# Designing a minibinder against a Paenibacillus PemK/MazF toxin

The target is a PemK/MazF family toxin from a type II toxin-antitoxin system of Paenibacillus.

Target sequence: MSITMLESENKTVKKDEVWLADLGESKGSRQGGLRPVLITTNNLGCKYSSVIQVAPITSSSTKKKLPTHVYVSASDVSFEKDSVIMFEQLFPLIKEVDLKFKLFDLPEKYYNDVDRAIQISSKRESRNFRN

Starting binder, a helical minibinder of 91 residues: MSESFRRLMEFLREYAESLEDEELRELFLELVEKVKRAPYEDVRRHLEEFLEENRERFLPEERKRFEEIIDVVPWVEAPYEEEAERRRRAQ

Here is the predicted structure of the unmutated complex.
């Protein structure tokens, strides 16, 4: 085992934590740079996988609302601004390279909204579309 | 001091060490110490003022990175004990 591997294993990440991440260069409509992200990968994946899935977070001043958005009140998280988590933009990151540091824990009151938004963004359409 | 605020200060120090201009690096490290002791609501402003005062000393990529760091401040938890105390005094 190399010293580099030990340094990488010191980063403990859990589902529903919000972290600062470096998304690198922008690619098309996907914005790059330093951004807050919500960890959406479950805890088993966070512990053992080098690649995790995240959802980007921005201030909630946008005019457009989507069913894949989860709105978080600033008062619930001691932030300066209300936020929106965008599950239509789920994004893979390399845990040890792209994540910088933890910002806060998402309050549990939002967990069902997160699960619903993930399902809306990814769940197979049923019924009449399966011909 | 909240954990996320402490981590932001460490991140700022790491950023400062990456600056090519030695005088800018030294001034930035002084800025980090100033910000650590400032009221949370002033942190972003102090960073922005430093950027404007020293804009031409940053390489273009350094400046872009600092602007990105500044934009993260609203997502960092305020120092827990200081925020509670300030709220009590304000009332």
């Amino acid at each position: 085992m190399s010293i580099t591997m030990l340094e990488s294993e010191n980063k403990t990440v859990k589902k529903d934590e919000v972290w600062l991440a470096d998304l690198g260069e922008s690619k098309g409509s996907r914005q790059g740079g330093l951004r807050p992200v919500l960890i959406t990968t479950n805890n088993l994946g966070c512990k053992y996988s080098s690649v995790i899935q995240v959802a980007p977070i921005t201030s909630s001043s946008t005019k457009k609302k989507l069913p894949t958005h989860v709105y978080v009140s600033a008062s619930d998280v001691s932030f300066e601004k209300d936020s929106v988590i965008m599950f239509e933009q789920l994004f893979p990151l390399i845990k040890e390279v792209d994540l910088k540091f933890k910002l806060f824990d998402l309050p549990e009151k939002y967990y069902n909204d997160v699960d619903r938004a993930i399902q809306i963004s990814s769940k197979r359409e049923s019924r009449n579309f399966r011909n | 001091m909240s954990e996320s605020f402490r981590r932001l200060m460490e991140f700022l120090r790491e950023y400062a060490e990456s600056l090519e201009d030695e005088e800018l690096r030294e001034l930035f490290l002084e800025l980090v110490e100033k910000v650590k002791r400032a009221p949370y609501e002033d942190v972003r402003r102090h960073l922005e003022e430093f950027l404007e005062e020293n804009r031409e000393r940053f390489l273009p990529e350094e400046r872009k990175r600092f602007e990105e760091i500044i934009d993260v401040v609203p997502w960092v938890e305020a120092p827990y004990e200081e925020e509670a105390e300030r709220r009590r005094r304000a009332q």

The site is mostly strand, edged by loops. Binder helix 1 lies against the target's Phe101 and Leu103, with Phe11 also reaching Leu20, Leu34 and Lys100. On helix 4, binder Arg65 pairs with target Asp22, and Trp75 sits among target residues including Pro36, Thr58, Phe79 and Ser83. From helix 3, binder Tyr40 meets target Glu80.

All structures and binding effects described here are inferred by computation, not observed. Each mutant is compared with the baseline, meaning the best design so far.

## 1. L8M

Introducing L8M is predicted to improve binding. In helix 1, methionine packs against target Phe101 as leucine does, and its flexible, unbranched chain may fit the ring more comfortably. Binder Trp75 also loses touch with target Ser59. L8M enters the baseline.

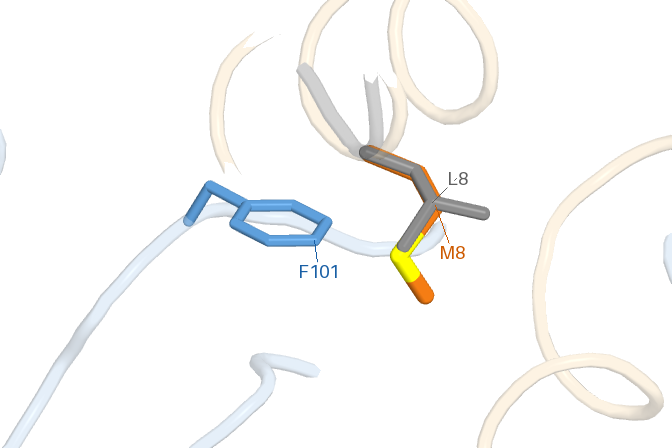
L8M beside target Phe101, with the old side chain gray, the new one orange and target residues blue. Each close-up shows one of several predicted models, with close polar atoms joined by dashes; the text goes by what most predictions agree on, which may be fewer bonds.

## 2. V76Y

The V76Y interface is likely far worse than the baseline's. Both residues only graze target Ser78 and Leu103 from helix 4. Binder Ile69 gains target Leu34, but Phe11 loses target Leu20 and Tyr40 loses target Glu80. The bulky ring may disturb the surrounding fit while adding no packing of its own.

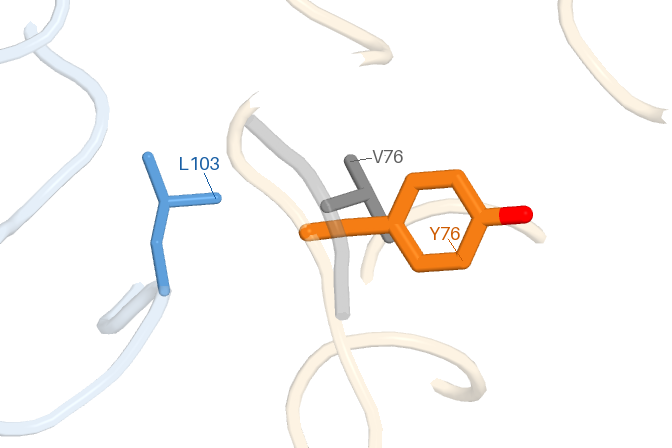
V76Y with target Leu103.

## 3. W75F and R88Q

In the model, W75F with R88Q seems to leave complex formation about unchanged. Phenylalanine keeps target Pro36, Phe79 and Phe104 and adds Ile57, but gives up Thr58, Lys81 and the hydrogen bond to Ser83. A smaller aromatic ring apparently suffices for this largely nonpolar pocket. Binder position 88 makes no lasting contact either way. The baseline stays.

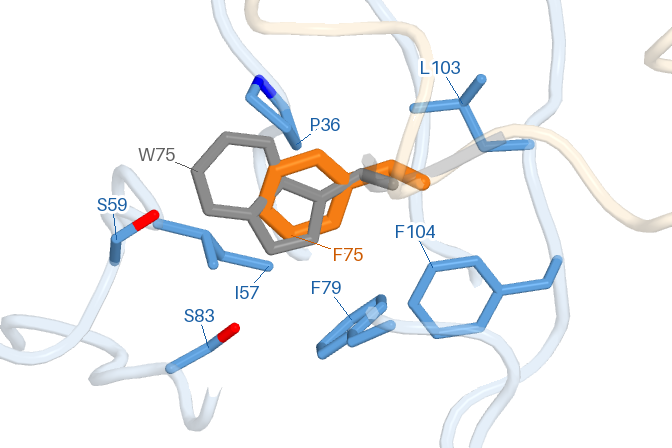
W75F among target Pro36, Ile57, Phe79, Ser83 and Phe104.

## 4. P74A

With P74A, the binder's predicted hold stays about the same. This helix 4 residue hydrogen-bonds to target Glu80 backbone to backbone, which alanine can do too. Packing on target Lys81 persists. New packing on Glu80 and a salt bridge to it from binder Arg44 bring no clear benefit, and the edit is not kept.

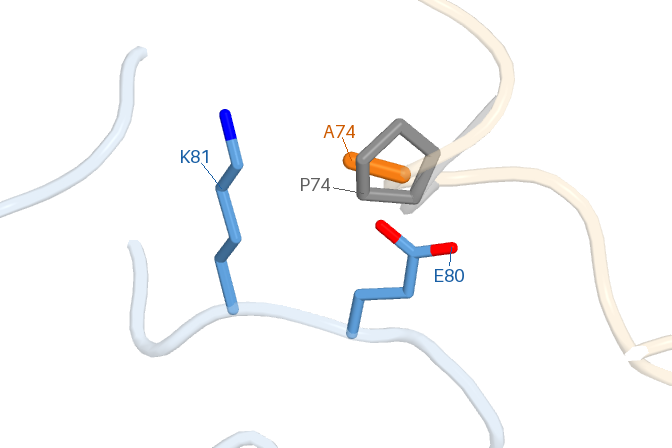
P74A beside target Glu80 and Lys81.

## 5. M8Y, F11D and R65Y

The M8Y, F11D and R65Y mutant is predicted to bind far worse, and no reliable placement emerges. Aspartate puts a charge where binder Phe11 packs against target Leu20, Leu34, Lys100 and Phe101. Tyr65 cannot form the salt bridge to target Asp22, and Tyr8 adds bulk beside target Phe101. Any of these could contribute.

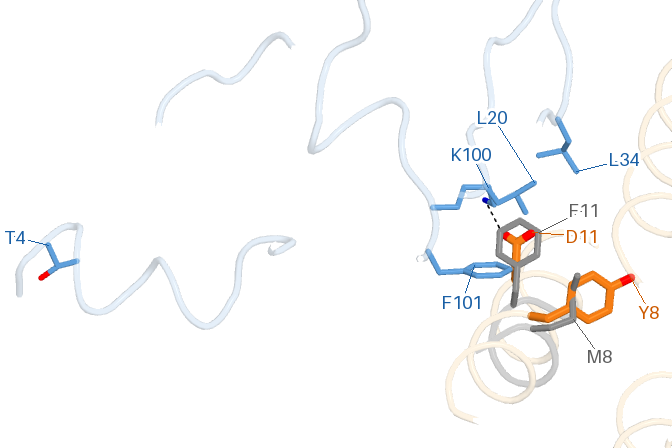
F11D and M8Y with target Leu20, Leu34, Lys100 and Phe101.

## 6. R65D

With R65D, predicted engagement fades sharply, and the docking position becomes uncertain. Binder Arg65 pairs with target Asp22 and packs on Leu34. Aspartate is shorter and would set one negative charge against another. As a lone edit, this points to the value of a long, positive side chain here.

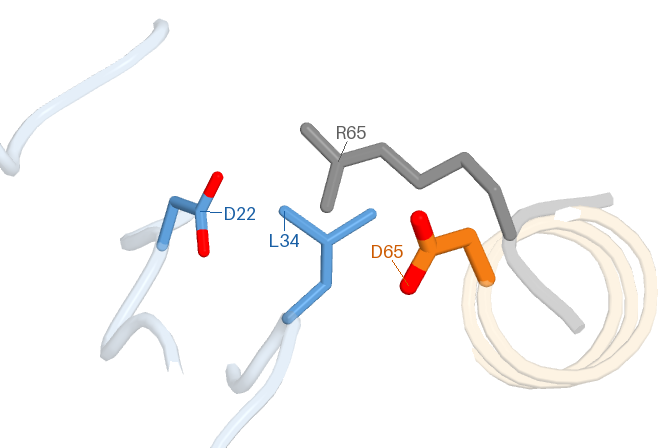
R65D with target Asp22 and Leu34.

## 7. Y40S, V76A and R88M

Together, Y40S, V76A and R88M are expected to leave binding about level. Ser40 no longer reaches target Glu80, Ala76 just brushes target Leu103, and position 88 stays out of contact. The binder shifts, bringing its Pro79 onto target Ser78 but losing the hydrogen bonds from Pro74 and Trp75. Tyr40 looks dispensable in this setting. The baseline is unchanged.

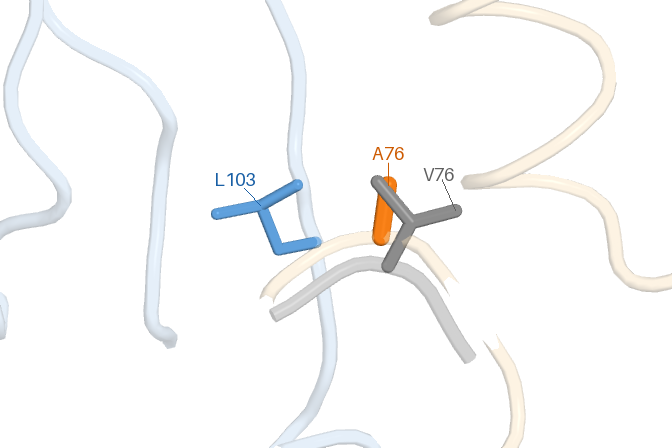
V76A near target Leu103.

## 8. Y40R

The Y40R interface is likely on a par with the baseline's. Packing against target Glu80 becomes a salt bridge. The charges are complementary, but an ion pair on a loop may gain little over contact with water. Binder Tyr40 stays.

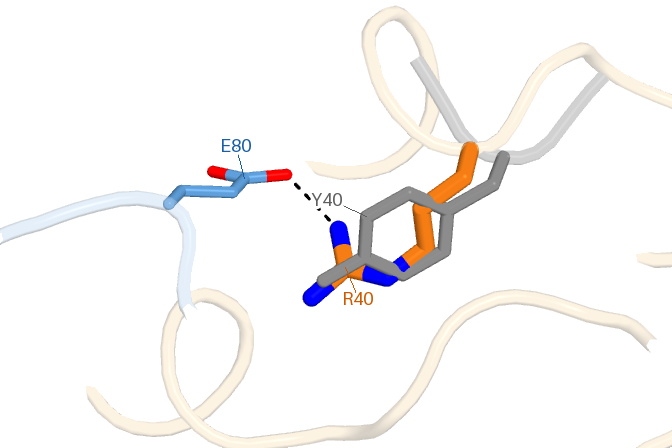
Y40R with target Glu80.

## 9. R7E and W75P

R7E with W75P seems to strongly disfavor the modelled complex. Binder Glu7 only skims target Phe101, where arginine packs. Pro75 touches just target Glu80, abandoning the pocket around Pro36 and Phe79, and the binder moves. Losing the large ring is a plausible cause, and proline may also distort the backbone, though the edits are not separated.

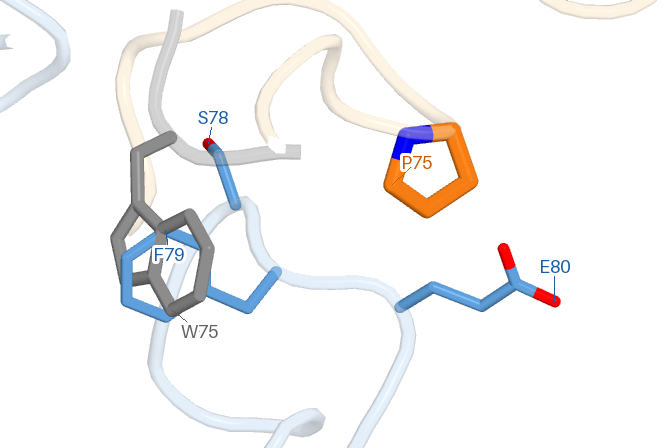
W75P with target Ser78, Phe79 and Glu80, the old binder laid onto the new pose.

## 10. R7I and R88K

With R7I and R88K, the predicted hold loosens greatly. Binder Ile7 still packs on target Phe101, and Lys88 remains clear of the target. The binder settles differently, with Trp75 and Val76 gaining contacts while Ser4, Phe11 and Tyr40 lose some. The edited residues' own contacts do not explain the drop.

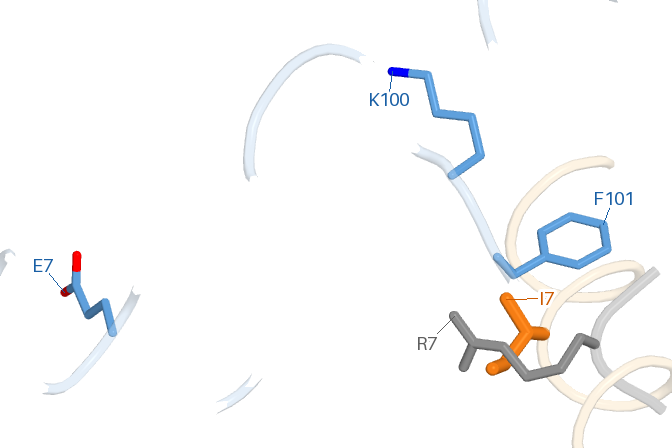
R7I with target Glu7, Lys100 and Phe101.

## 11. I69Y and E77F

The I69Y and E77F mutant is expected to bind much worse. In helix 4, Tyr69 packs on target Leu34, which isoleucine hardly reaches, while binder Phe11 loses both Leu34 and Leu20 as the pose changes. The tyrosine may be crowding it out. Binder Phe77 also forfeits glutamate's hydrogen bond to target Ser78 and its packing on Phe104.

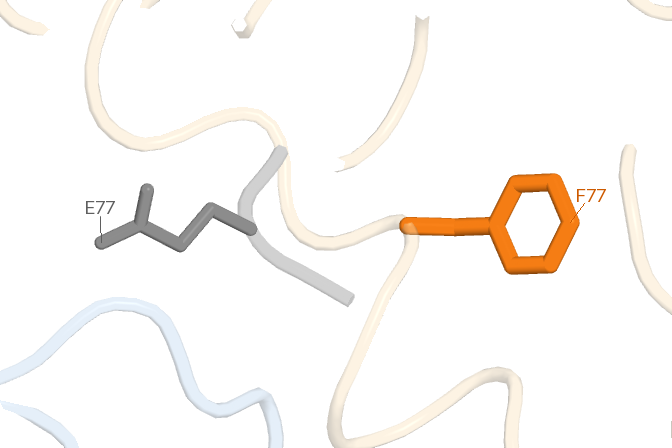
E77F with the old binder laid onto the new pose and no target residue near enough to draw.

## 12. S4M, F11I and E68Y

With S4M, F11I and E68Y, predicted engagement falls steeply, leaving no trustworthy pose. In the baseline, binder Ser4 and Glu68 hydrogen-bond to the backbone of target Leu103 and Leu34, respectively, and larger, less polar residues may not fit there. Ile11 also lacks the broad ring that spans target Leu20, Leu34 and Phe101. The blame cannot be divided.

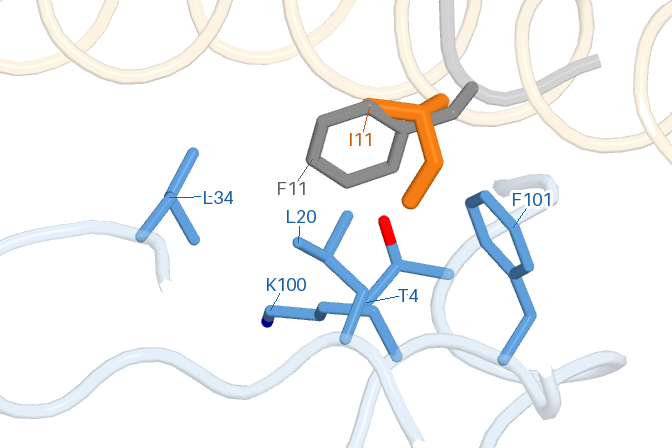
F11I with target Leu20, Leu34, Lys100 and Phe101.

## 13. E10R and E77V

Introducing E10R and E77V is predicted to improve binding. Position 10 in helix 1 has no steady target contact, and binder Val77 only brushes target Ser78, losing glutamate's hydrogen bond. As the binder shifts, its Arg7 gains a hydrogen bond to the backbone of target Lys102, and Tyr40 leaves target Glu80. The benefit may be indirect, through seating or the removal of negative charge. Both edits join the baseline.

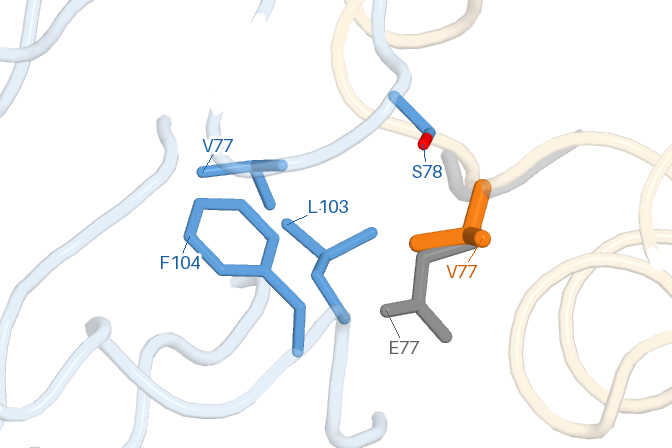
E77V near target Ser78, Leu103 and Phe104.

## 14. W75Y and V76L

The interface with W75Y and V76L is likely worse than the baseline's. Tyrosine keeps target Pro36, Phe79 and Phe104 and adds Leu103, but loses Thr58, Ser59 and the Ser83 hydrogen bond. Binder Leu76 only grazes target Phe101 and Leu103. Since phenylalanine is tolerated at position 75, the hydroxyl may matter more than ring size, but neither edit is isolated.

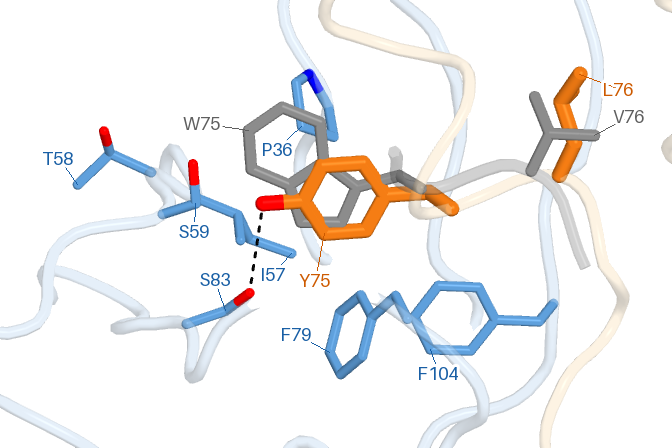
W75Y and V76L with target Pro36, Thr58, Ser59, Phe79, Ser83 and Phe104.

## 15. E68T, P74F and W75T

E68T, P74F and W75T together seem to strongly disfavor the predicted complex, and no dependable arrangement is found. Threonine is probably too small for the pocket of binder Trp75, and may be too short to replace Glu68's hydrogen bond to the target Leu34 backbone. Binder Phe74 adds bulk beside target Glu80. Their separate effects are unknown.

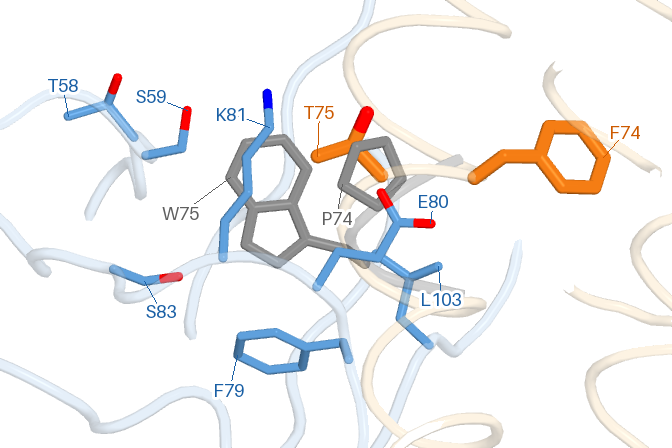
W75T and P74F with target Thr58, Phe79, Glu80 and Ser83, the mutant laid onto the earlier design's pose.

## 16. W75Y and V77R

With W75Y and V77R, the predicted hold loosens. In a shifted pose, binder Tyr75 hydrogen-bonds to the backbone of target Ser59 and adds Ile57, but loses Thr58, Ser83 and Phe104. Binder Arg77 and Glu81 both hydrogen-bond to target Ser78. Both mutants carrying Tyr75 fall behind, suggesting that it suits the pocket less well than tryptophan.

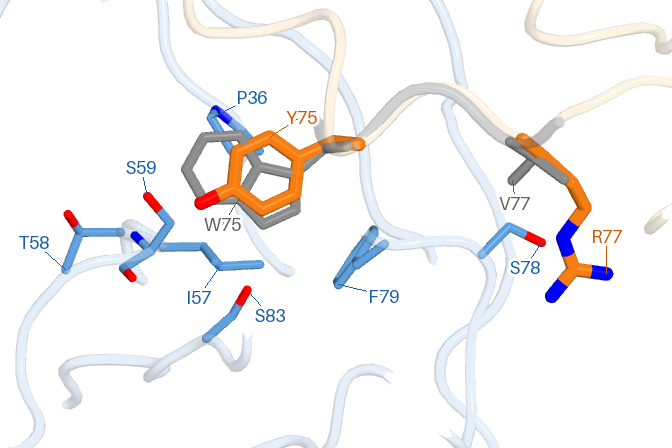
W75Y and V77R with target Pro36, Ile57, Ser59, Ser78 and Phe79.

## 17. R7E and A78N

The R7E and A78N mutant is predicted to bind worse. Binder Glu7 still packs on target Phe101 but loses the hydrogen bond to the Lys102 backbone, presumably because glutamate cannot donate one as arginine does. Binder Asn78 loses alanine's faint contact with target Ser78, and Phe11 slips off target Leu20. Either edit could be responsible.

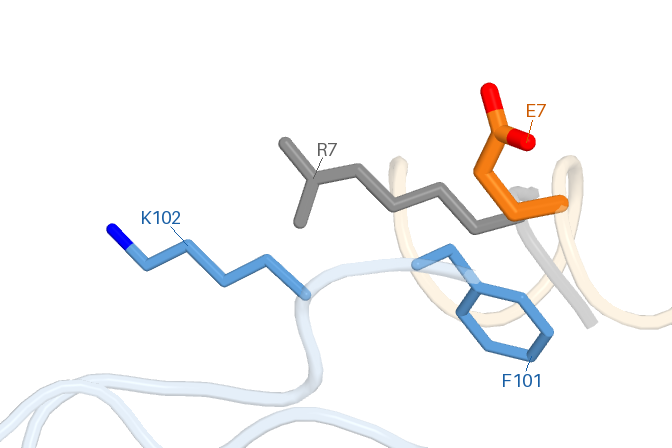
R7E with target Phe101 and Lys102.

## 18. L47F, V76L and V77R

With L47F, V76L and V77R, predicted engagement intensifies. Binder Leu76 now packs on target Phe101, and Arg77 on target Ser78, where the valines make only glancing contacts. Phe47 in helix 3 has no steady target contact but may influence the fold. The binder reseats: Ser4 replaces Arg7 in bonding to the target Lys102 backbone, Tyr40 hydrogen-bonds to target Glu80, and Pro79 meets target Leu103.

V76L and V77R each appear earlier in losing mutants with W75Y, so their value may depend on keeping Trp75, on each other or on Phe47. All three edits are carried forward.

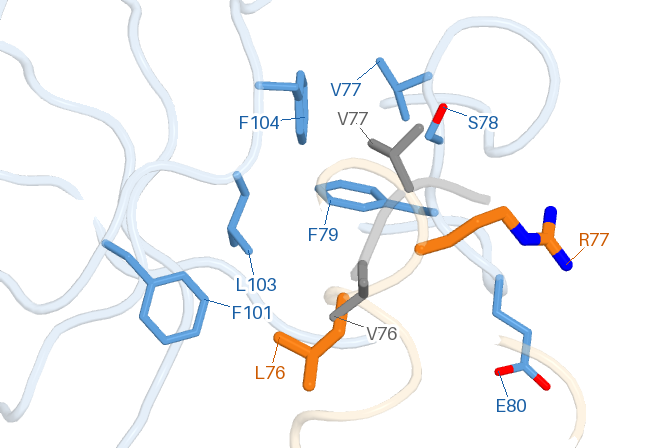
V77R and V76L with target Ser78, Phe101, Leu103 and Phe104.

## 19. R7W

Introducing R7W is expected to leave binding about the same. Tryptophan leaves target Phe101 for Leu6, Glu9 and Lys11, and binder Glu68 regains target Gly33. The new packing may offset the old, so arginine is not essential here. The edit is not kept.

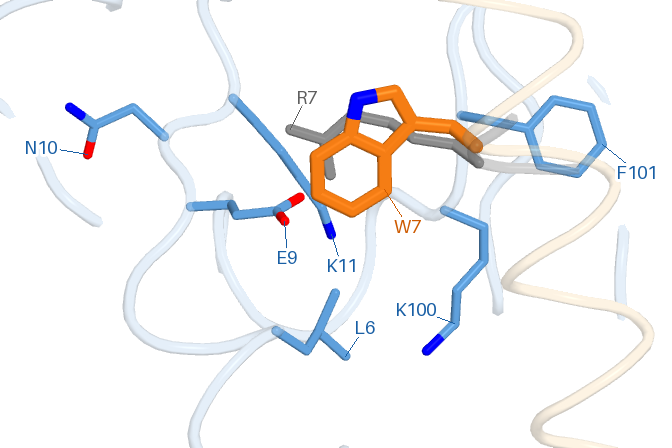
R7W with target Leu6, Glu9, Lys11 and Phe101.

## The best design

Mutant 18 is the best overall, carrying L8M, E10R, L47F, V76L and E77R relative to the start. It is predicted to bind far better than the starting binder, and its interface is modelled with confidence.

Final sequence: MSESFRRMMRFLREYAESLEDEELRELFLELVEKVKRAPYEDVRRHFEEFLEENRERFLPEERKRFEEIIDVVPWLRAPYEEEAERRRRAQ

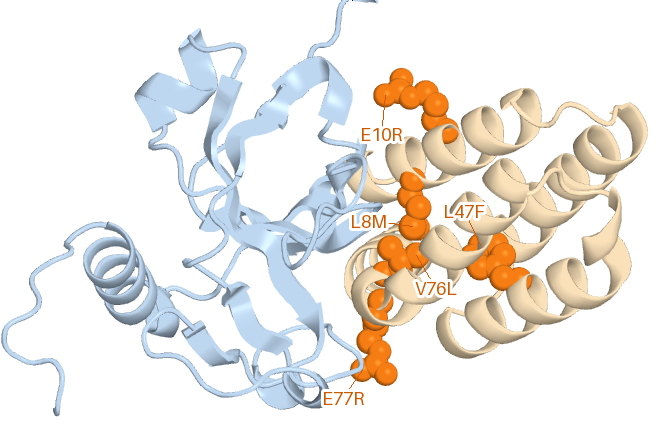
The final complex, with the target pale blue, the binder pale orange and side chains that differ from the start as orange spheres.

## What this target wants

The predictions favor nonpolar cover over target Phe101 and Leu34, supplied by binder Met8, Phe11, Val72 and Leu76. They also favor an aromatic ring at binder position 75, against target Pro36 and Phe79. Tryptophan is retained there and phenylalanine is tolerated, while mutants carrying tyrosine, proline or threonine all fare worse.

The clearest polar preference is for binder Arg65 opposite target Asp22. Binder Ser4 and Glu68 add hydrogen bonds to the target backbone, and Arg77 rests on target Ser78, though none of these is tested alone. Binder positions 40 and 74 accept substitutions, and extra salt bridges to target Glu80 bring no predicted gain.

The predictions argue most directly against aspartate at binder position 65 and tyrosine at 76. With less certainty, because the edits come in groups, they discourage replacing Phe11, putting glutamate or isoleucine at position 7, and adding bulk at 68 or 69.